Mutating a minibinder against a Flavobacterium response regulator

The binder covers a surface made mostly of loops, with some helix and strand, on a response regulator from Flavobacterium. This surface mixes prolines and other nonpolar residues with acidic ones, and the 85-residue minibinder faces it with its second and third helices.

Target sequence: MNELRPIVLIDDDVDDIDMLIEAYKALPYKNELLTFHDSSEAYHYLTKNTVVPCLIISDMLMPKLTGLELYEKLRAFPGFKEYYIPFVFFSGAPVPPPTMGDNDLIMHYYFEKQCDFGELKKLLDTIIRQHSTVLEQ

Starting binder sequence: SDEAKLKALLKEIKKVIKDTEKEVKKSGNAQDKKNFDRIVAFYEKMARGMKKKGISAKSQIVVYKFIKSFFDALLAKVKKYNAAQ

Co-folded model of the target and the binder:
């Protein structure tokens, strides 16, 4: 498909989501950016719409559904996992070490939020490039 | 109740942290010590964040089970190493 699929950002913190939006605007990507600050609204959008994002970036700790709960609910939704949409966690907590358990694949998609704008932009660029390559393969 | 389940889970986590710390000290392995410290930092930051944001007991159980899985995995790995020495 030649059409660009949207990138979805989910974070209940308005300042964090605004900073991510500004970081994304500073990058050369043309994908539409869809933002949600209510994780339940994000879930309904992702399960009711035919638009398939190329990447979901979610905060870990959110009041209605945590990032983990959102991830698990989406994986359990009939037909959703067949789209192979990368789901990335963006958290204020440090990255835990890799394990040999079921969580190892999740840890490839876990990134620590940066307070510095330049570092945040660089991290966002890395996440998009890494998952753009995975989607092409 | 979800509150009672959460309290029980936190007791389990405190026990696995103590057991993991003991086995890591016994091993003397620098990388396992680094990994233990990273999981502790992850646990402490997540616990603080859940309190700050008023995360429900039900949701905290999900997150704490995820955190516990890192300690369980490290404990199992270090126990295997220690048994082989």
């Amino acid at each position: 498909m030649n059409e660009l699929r949207p990138i979805v950002l989910i974070d209940d913190d308005v300042d964090d989501i605004d900073m991510l939006i500004e970081a994304y605007k500073a990058l050369p990507y043309k994908n539409e950016l869809l933002t949600f600050h209510d994780s339940s609204e994000a879930y309904h959008y992702l399960t009711k719409n035919t638009v398939v994002p190329c990447l979901i970036i979610s905060d870990m700790l959110m009041p209605k559904l945590t990032g983990l709960e959102l991830y698990e609910k989406l994986r359990a939704f009939p037909g959703f996992k067949e789209y192979y949409i990368p789901f990335v966690f963006f958290s204020g907590a440090p990255v835990p070490p890799p394990t040999m358990g079921d969580n190892d694949l999740i840890m490839h998609y876990y990134f620590e939020k940066q307070c510095d704008f330049g570092e945040l932009k660089k991290l966002l660029d890395t996440i998009i490039r890494q998952h753009s390559t995975v989607l092409e393969q | 109740s979800d509150e009672a389940k959460l309290k029980a889970l936190l007791k389990e986590i405190k026990k696995v942290i103590k057991d993991t710390e003991k086995e890591v000290k016994k091993s003397g392995n620098a990388q396992d010590k680094k990994n233990f410290d990273r999981i502790v930092a992850f646990y402490e930051k997540m616990a603080r964040g859940m309190k700050k944001k008023g995360i429900s007991a039900k949701s905290q159980i999900v997150v704490y089970k995820f955190i516990k899985s890192f300690f369980d995995a490290l404990l199992a790995k270090v126990k295997k190493y220690n048994a082989a020495q």

All structures and binding effects described here are computed rather than measured. Each candidate is compared with its parent, the best design up to that point.

1. Binder Ser59, in helix 3, hydrogen-bonds to target Glu69. Can you tell whether p.Ser59Arg improves or worsens predicted binding? Prediction: It worsens it, and the parent stays. The arginine forms a salt bridge with target Glu69, hydrogen-bonds to the backbone of Lys64 and lies against Leu65 and Thr66. These added contacts do not explain the loss, though a long side chain may be costly to accommodate here.

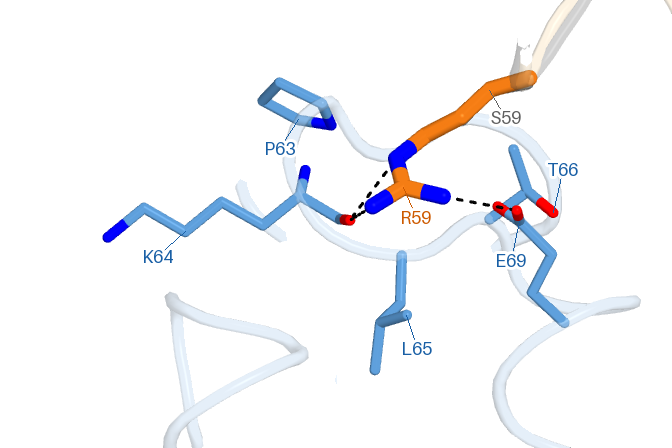
The p.Ser59Arg site, with the old side chain in gray, the new one in orange and target residues, including Lys64, Thr66 and Glu69, in blue. Each close-up shows one of several predicted models, with close polar atoms joined by dashes; a bond that most other predictions lack is treated as absent in the text.

2. Binder Phe70, in helix 3, rests against target Pro96, Thr99 and Met107. What verdict would you give p.Phe70Pro? Prediction: Unfavourable; computed binding goes down, so Phe70 is kept. The proline meets target Met100 instead, and binder Arg38 loses its hydrogen bond to the backbone of target Val95. Losing the aromatic ring probably matters, and proline may also distort the helix.

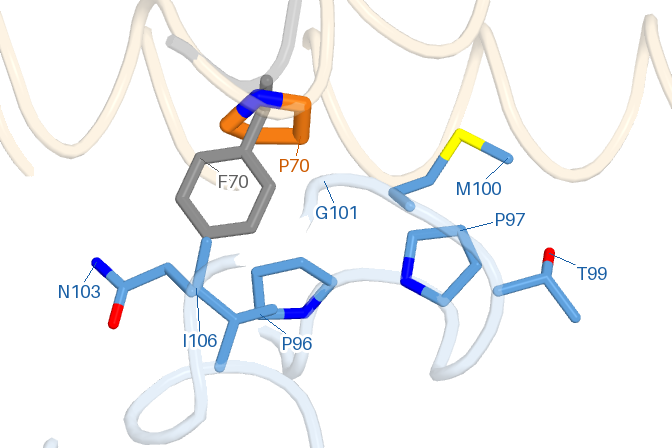
The p.Phe70Pro mutation near target Pro96, Thr99 and Met100.

3. Binder Ser69, in helix 3, hydrogen-bonds to target Asn103. Is modelled binding enhanced by p.Ser69Ala? Prediction: No, it is essentially unaltered, and the parent stays. Alanine has no hydroxyl and only grazes target Asn103. The hydrogen bond seems to contribute little, perhaps because water serves both partners about as well.

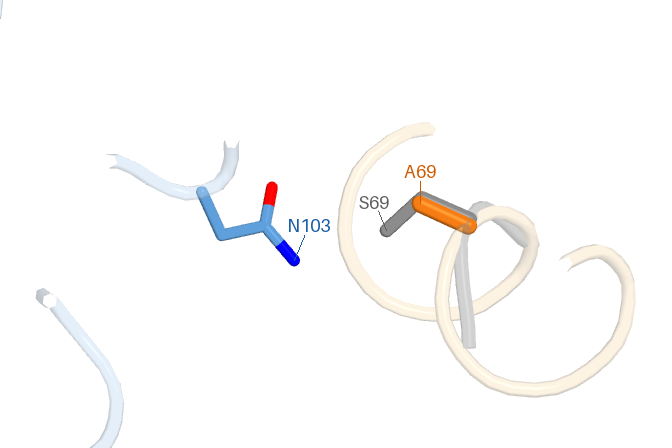
The p.Ser69Ala mutation beside target Asn103.

4. Binder Phe42, in helix 2, contacts target Ala93, Pro96 and Tyr110. Does p.Phe42Asn improve or worsen predicted binding? Prediction: It worsens it greatly, and the candidate is dropped. Asparagine touches target Ala93 and hydrogen-bonds to its backbone, but the binder shifts. Binder Asn35 and Arg38 leave target Pro97, and Arg38 loses its bond to target Val95, while binder Phe66 and Phe70 pick up target Met100 and Pro98, respectively. A polar residue is probably a poor substitute for nonpolar packing against this loop.

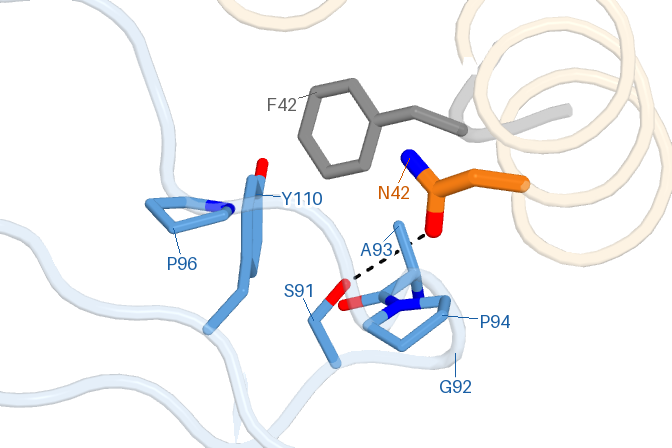
The p.Phe42Asn mutation with target Ala93, Pro96 and Tyr110.

5. The ring of binder Phe70 lies on target Pro96, Thr99 and Met107. How would you judge p.Phe70Leu? Prediction: Unfavourable; expected binding falls, and the parent stays. Leucine only brushes target Pro96 and Met100. Binder Met46 also loses target Ala93, and binder Ala73 loses target Thr99. Since leucine is nonpolar and suits a helix, the likely shortcoming it shares with proline is the lack of a broad ring.

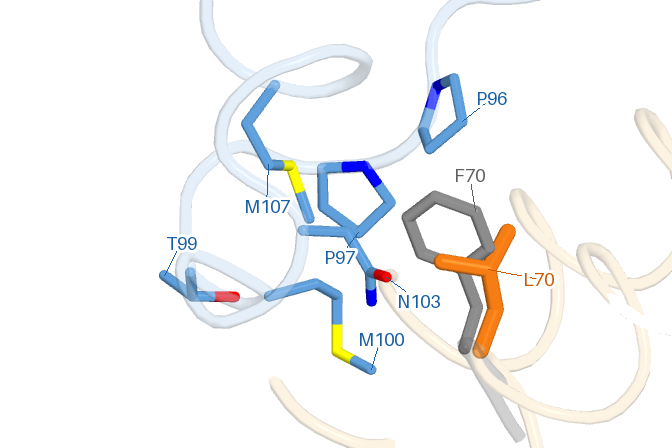
The p.Phe70Leu mutation with target Pro96, Thr99, Met100 and Met107.

6. Binder Phe42 sits against target Ala93, Pro96 and Tyr110. Is computed binding enhanced by p.Phe42Ile? Prediction: Yes, enhanced, and this candidate becomes the parent. Isoleucine nestles against target Pro94 and Pro96. Binder Met46 and Phe66 now reach target Tyr110, and binder Val63 reaches target Leu61, although binder Lys45 gives up target Gly92 and Pro94, and binder Met46 gives up target Met60. A smaller side chain that remains nonpolar, unlike asparagine, may fit the loop while letting its neighbours approach the tyrosine.

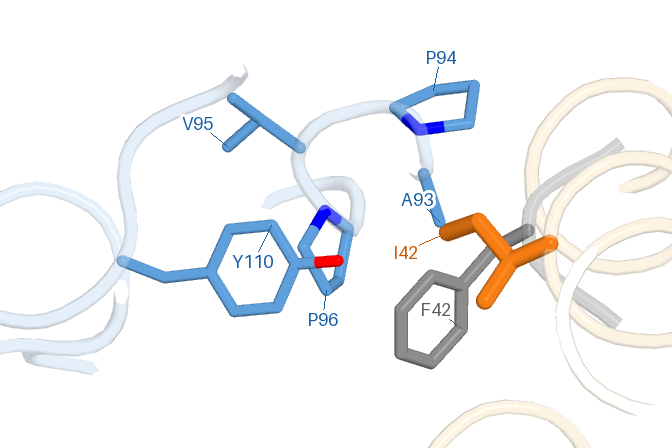
The p.Phe42Ile mutation with target Pro94, Pro96 and Tyr110.

7. Binder Phe66, in helix 3, now touches target Leu68, Ile106 and Tyr110. Can you tell whether p.Phe66Trp improves or worsens modelled binding? Prediction: It improves it, and Trp66 joins Ile42 in the parent. Tryptophan keeps target Leu68 and Tyr110 and exchanges Ile106 for Met60 and Pro96. Binder Lys45 regains target Gly92, and binder Met46 regains target Met60. The larger ring probably fills the nonpolar space between the target's loops more completely.

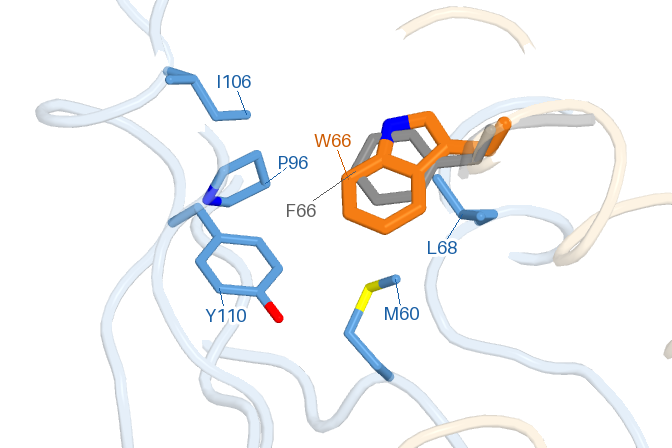
The p.Phe66Trp mutation among target Met60, Leu68, Pro96, Ile106 and Tyr110.

8. Binder Lys53, in helix 2, forms salt bridges with target Asp12 and Asp59, and both touches Leu61 and hydrogen-bonds to its backbone. What verdict would you give p.Lys53Arg? Prediction: Unfavourable; computed binding goes down, so Lys53 remains. Arginine keeps the links to target Asp12 and Leu61 but loses the bridge to Asp59, and binder Val63 parts from target Leu61. Lysine's compact charged tip seems better placed to engage both aspartates.

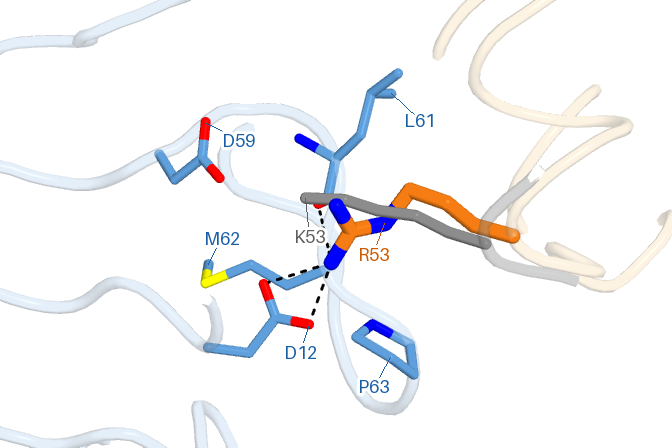
The p.Lys53Arg mutation with target Asp12, Asp59 and Leu61.

9. Binder Lys45, in helix 2, lies along target Gly92 and Ala93. Is expected binding enhanced by p.Lys45Tyr? Prediction: No, it is about the same, and the parent stays. Tyrosine covers the same residues. Target Ala93 gains binder Ile42 but loses binder Met46, while binder Arg38 reaches target Pro94. Neither the charge nor the ring appears to offer a particular advantage here.

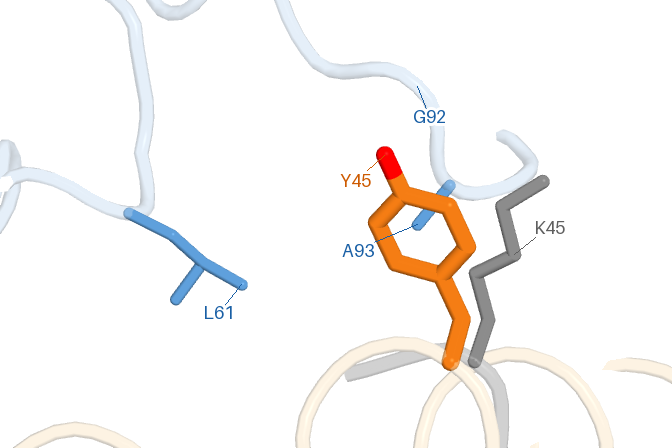
The p.Lys45Tyr mutation near target Leu61, Gly92 and Ala93.

10. Binder Lys77, in helix 3, makes only glancing contact with target Met100. Does p.Lys77Phe improve or worsen predicted binding? Prediction: It worsens it sharply, and Lys77 is kept. The candidate cannot be placed reliably on the target, so no new contacts can be assigned. The lysine's slight contact does not explain so large an effect.

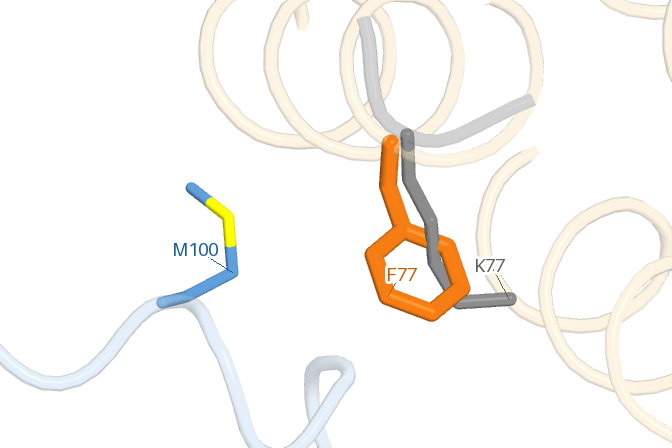
The p.Lys77Phe mutation beside target Met100.

11. Binder Trp66 spans target Met60, Leu68, Pro96 and Tyr110. What is your verdict on p.Trp66Leu? Prediction: Strongly unfavourable; modelled binding drops steeply, and Trp66 stays. Leucine retains only target Leu68. Taken with the gain from phenylalanine to tryptophan, this suggests that the site rewards a large aromatic surface, which leucine cannot supply.

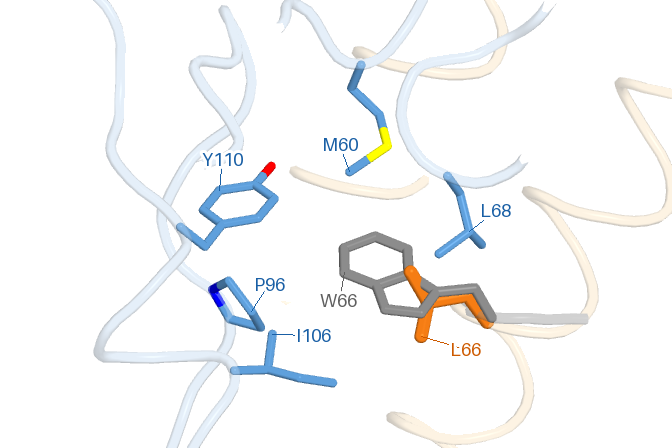
The p.Trp66Leu mutation among target Met60, Leu68, Pro96 and Tyr110.

12. Binder Asn35, in helix 2, leans on target Pro97. Is computed binding enhanced by p.Asn35Tyr? Prediction: No, it is greatly diminished, and the parent stays. No trustworthy arrangement of the complex emerges. Aromatic rings often stack well on proline, but this one may be too bulky for the position; without reliable contacts, that remains a guess.

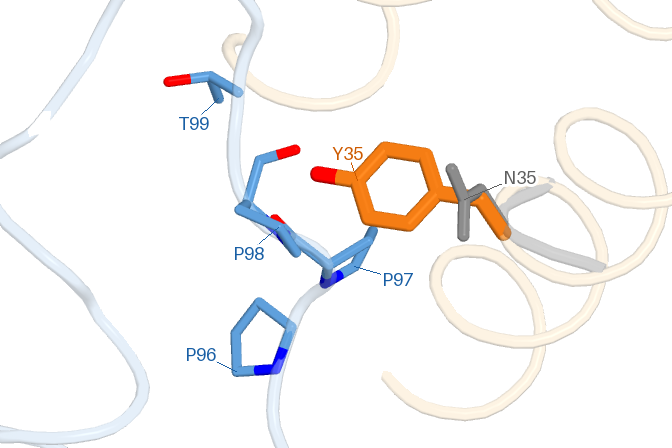
The p.Asn35Tyr candidate laid onto the parent's pose, with target Pro96, Pro97, Pro98 and Thr99.

13. Binder Met46, in helix 2, contacts target Met60, Leu61, Ala93 and Tyr110. Can you tell whether p.Met46Leu improves or worsens expected binding? Prediction: It worsens it severely, so Met46 is retained. The binder's position on the target becomes uncertain. Both residues are nonpolar and similar in size, so shape is a plausible cause: flexible, unbranched methionine may fit where forked leucine cannot.

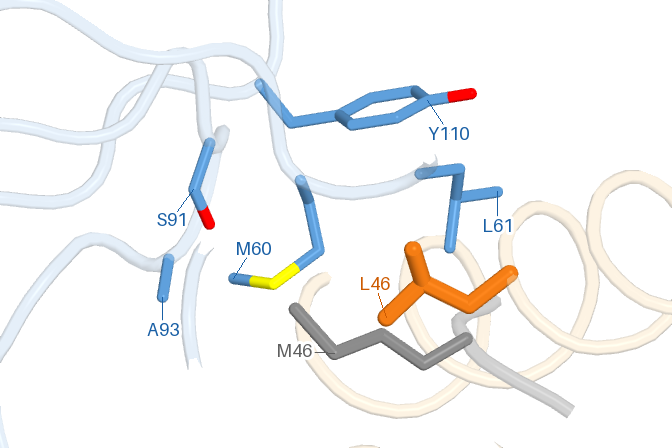
The p.Met46Leu mutation with target Met60, Leu61, Ala93 and Tyr110.

14. Binder Ala73, in helix 3, scarcely reaches target Thr99 in the current parent. How would you judge p.Ala73Leu? Prediction: Neutral; computed binding is flat, and the parent stays. Leucine makes fuller contact with target Thr99. That extra packing, against a partly polar loop residue, is apparently worth little.

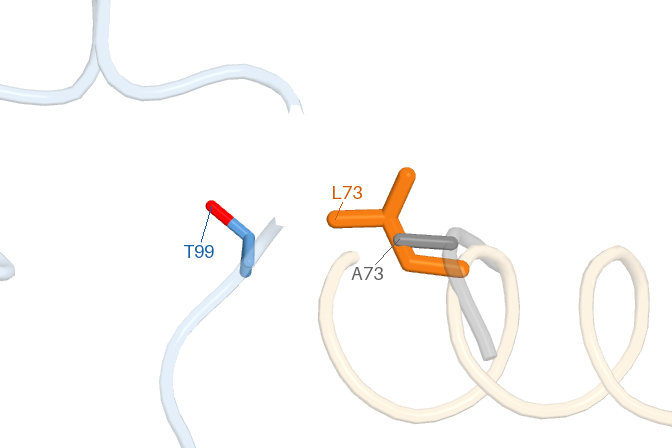
The p.Ala73Leu mutation beside target Thr99.

15. Binder Ser59 still hydrogen-bonds to target Glu69. Is modelled binding enhanced by p.Ser59Glu? Prediction: No, it is much diminished, and Ser59 remains. The glutamate presses against target Thr66 and Glu69, bringing negative charges together. Binder Val62 loses target Glu69, while binder Arg38 gains target Pro94. Repulsion probably deepens the loss, but oppositely charged arginine also scores below serine, so small size seems to matter too.

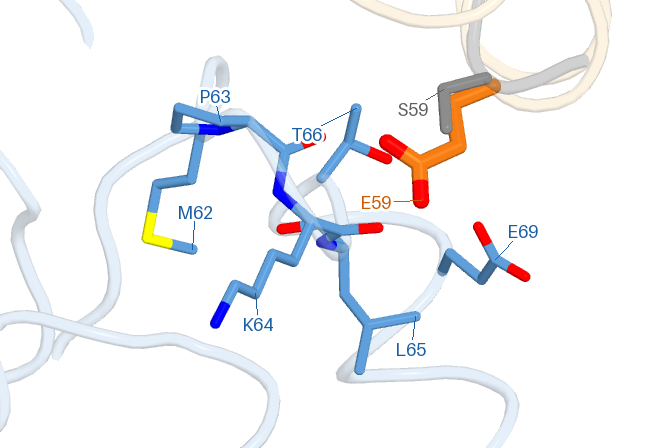
The p.Ser59Glu mutation with target Lys64, Thr66 and Glu69.

16. Binder Phe70 now rests on target Pro96 and Thr99. What verdict would you give p.Phe70Lys? Prediction: Very unfavourable; expected binding falls a long way, and the parent stays. The candidate has no dependable placement from which to read contacts. Like proline and leucine, lysine removes the aromatic ring, and it probably pays a further price for bringing charge to a largely nonpolar patch.

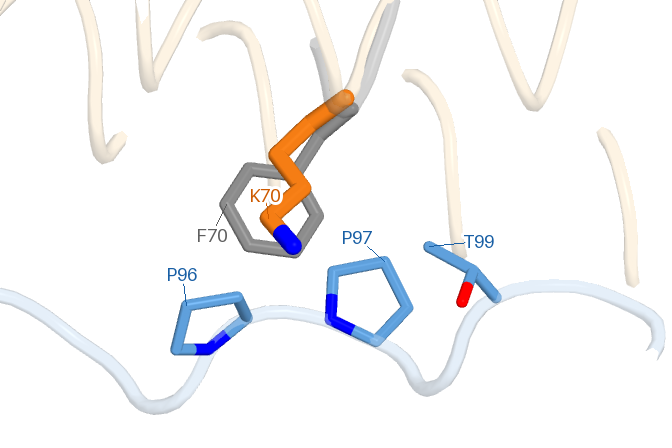
The p.Phe70Lys mutation near target Pro96, Pro97 and Thr99.

The best design overall carries p.Phe42Ile/p.Phe66Trp. It is predicted to bind far better than the starting design, and its interface is modelled with confidence.

Final binder sequence: SDEAKLKALLKEIKKVIKDTEKEVKKSGNAQDKKNFDRIVAIYEKMARGMKKKGISAKSQIVVYKWIKSFFDALLAKVKKYNAAQ

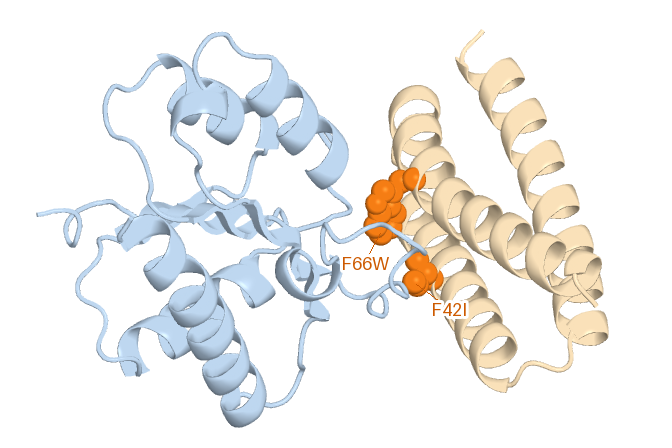
The whole final complex, with the target in pale blue, the binder in pale orange and the p.Phe42Ile/p.Phe66Trp side chains as orange spheres.

Against this target, the predictions favour a closely fitted nonpolar centre. On the binder, that means a compact, branched hydrophobic residue at 42 against target Pro94 and Pro96, flexible methionine at 46 beside target Met60 and Leu61, a large aromatic at 66 reaching target Leu68, Pro96 and Tyr110, and phenylalanine at 70 over target Pro96 and Thr99. Around that centre, they favour lysine at 53 for target Asp12 and Asp59, and a small hydrogen-bonding residue at 59 for target Glu69.

Binder positions 45, 69 and 73 tolerate the mutations tried without predicted gain, while Asn35 and Lys77 are preferred to the aromatic replacements tried, for reasons the contacts leave open. The predictions argue against a polar residue at 42, loss of the aromatic ring at 66 or 70, and long charged side chains at 59, especially acidic ones. They also disfavour leucine at 46 and arginine at 53, conservative as those exchanges look.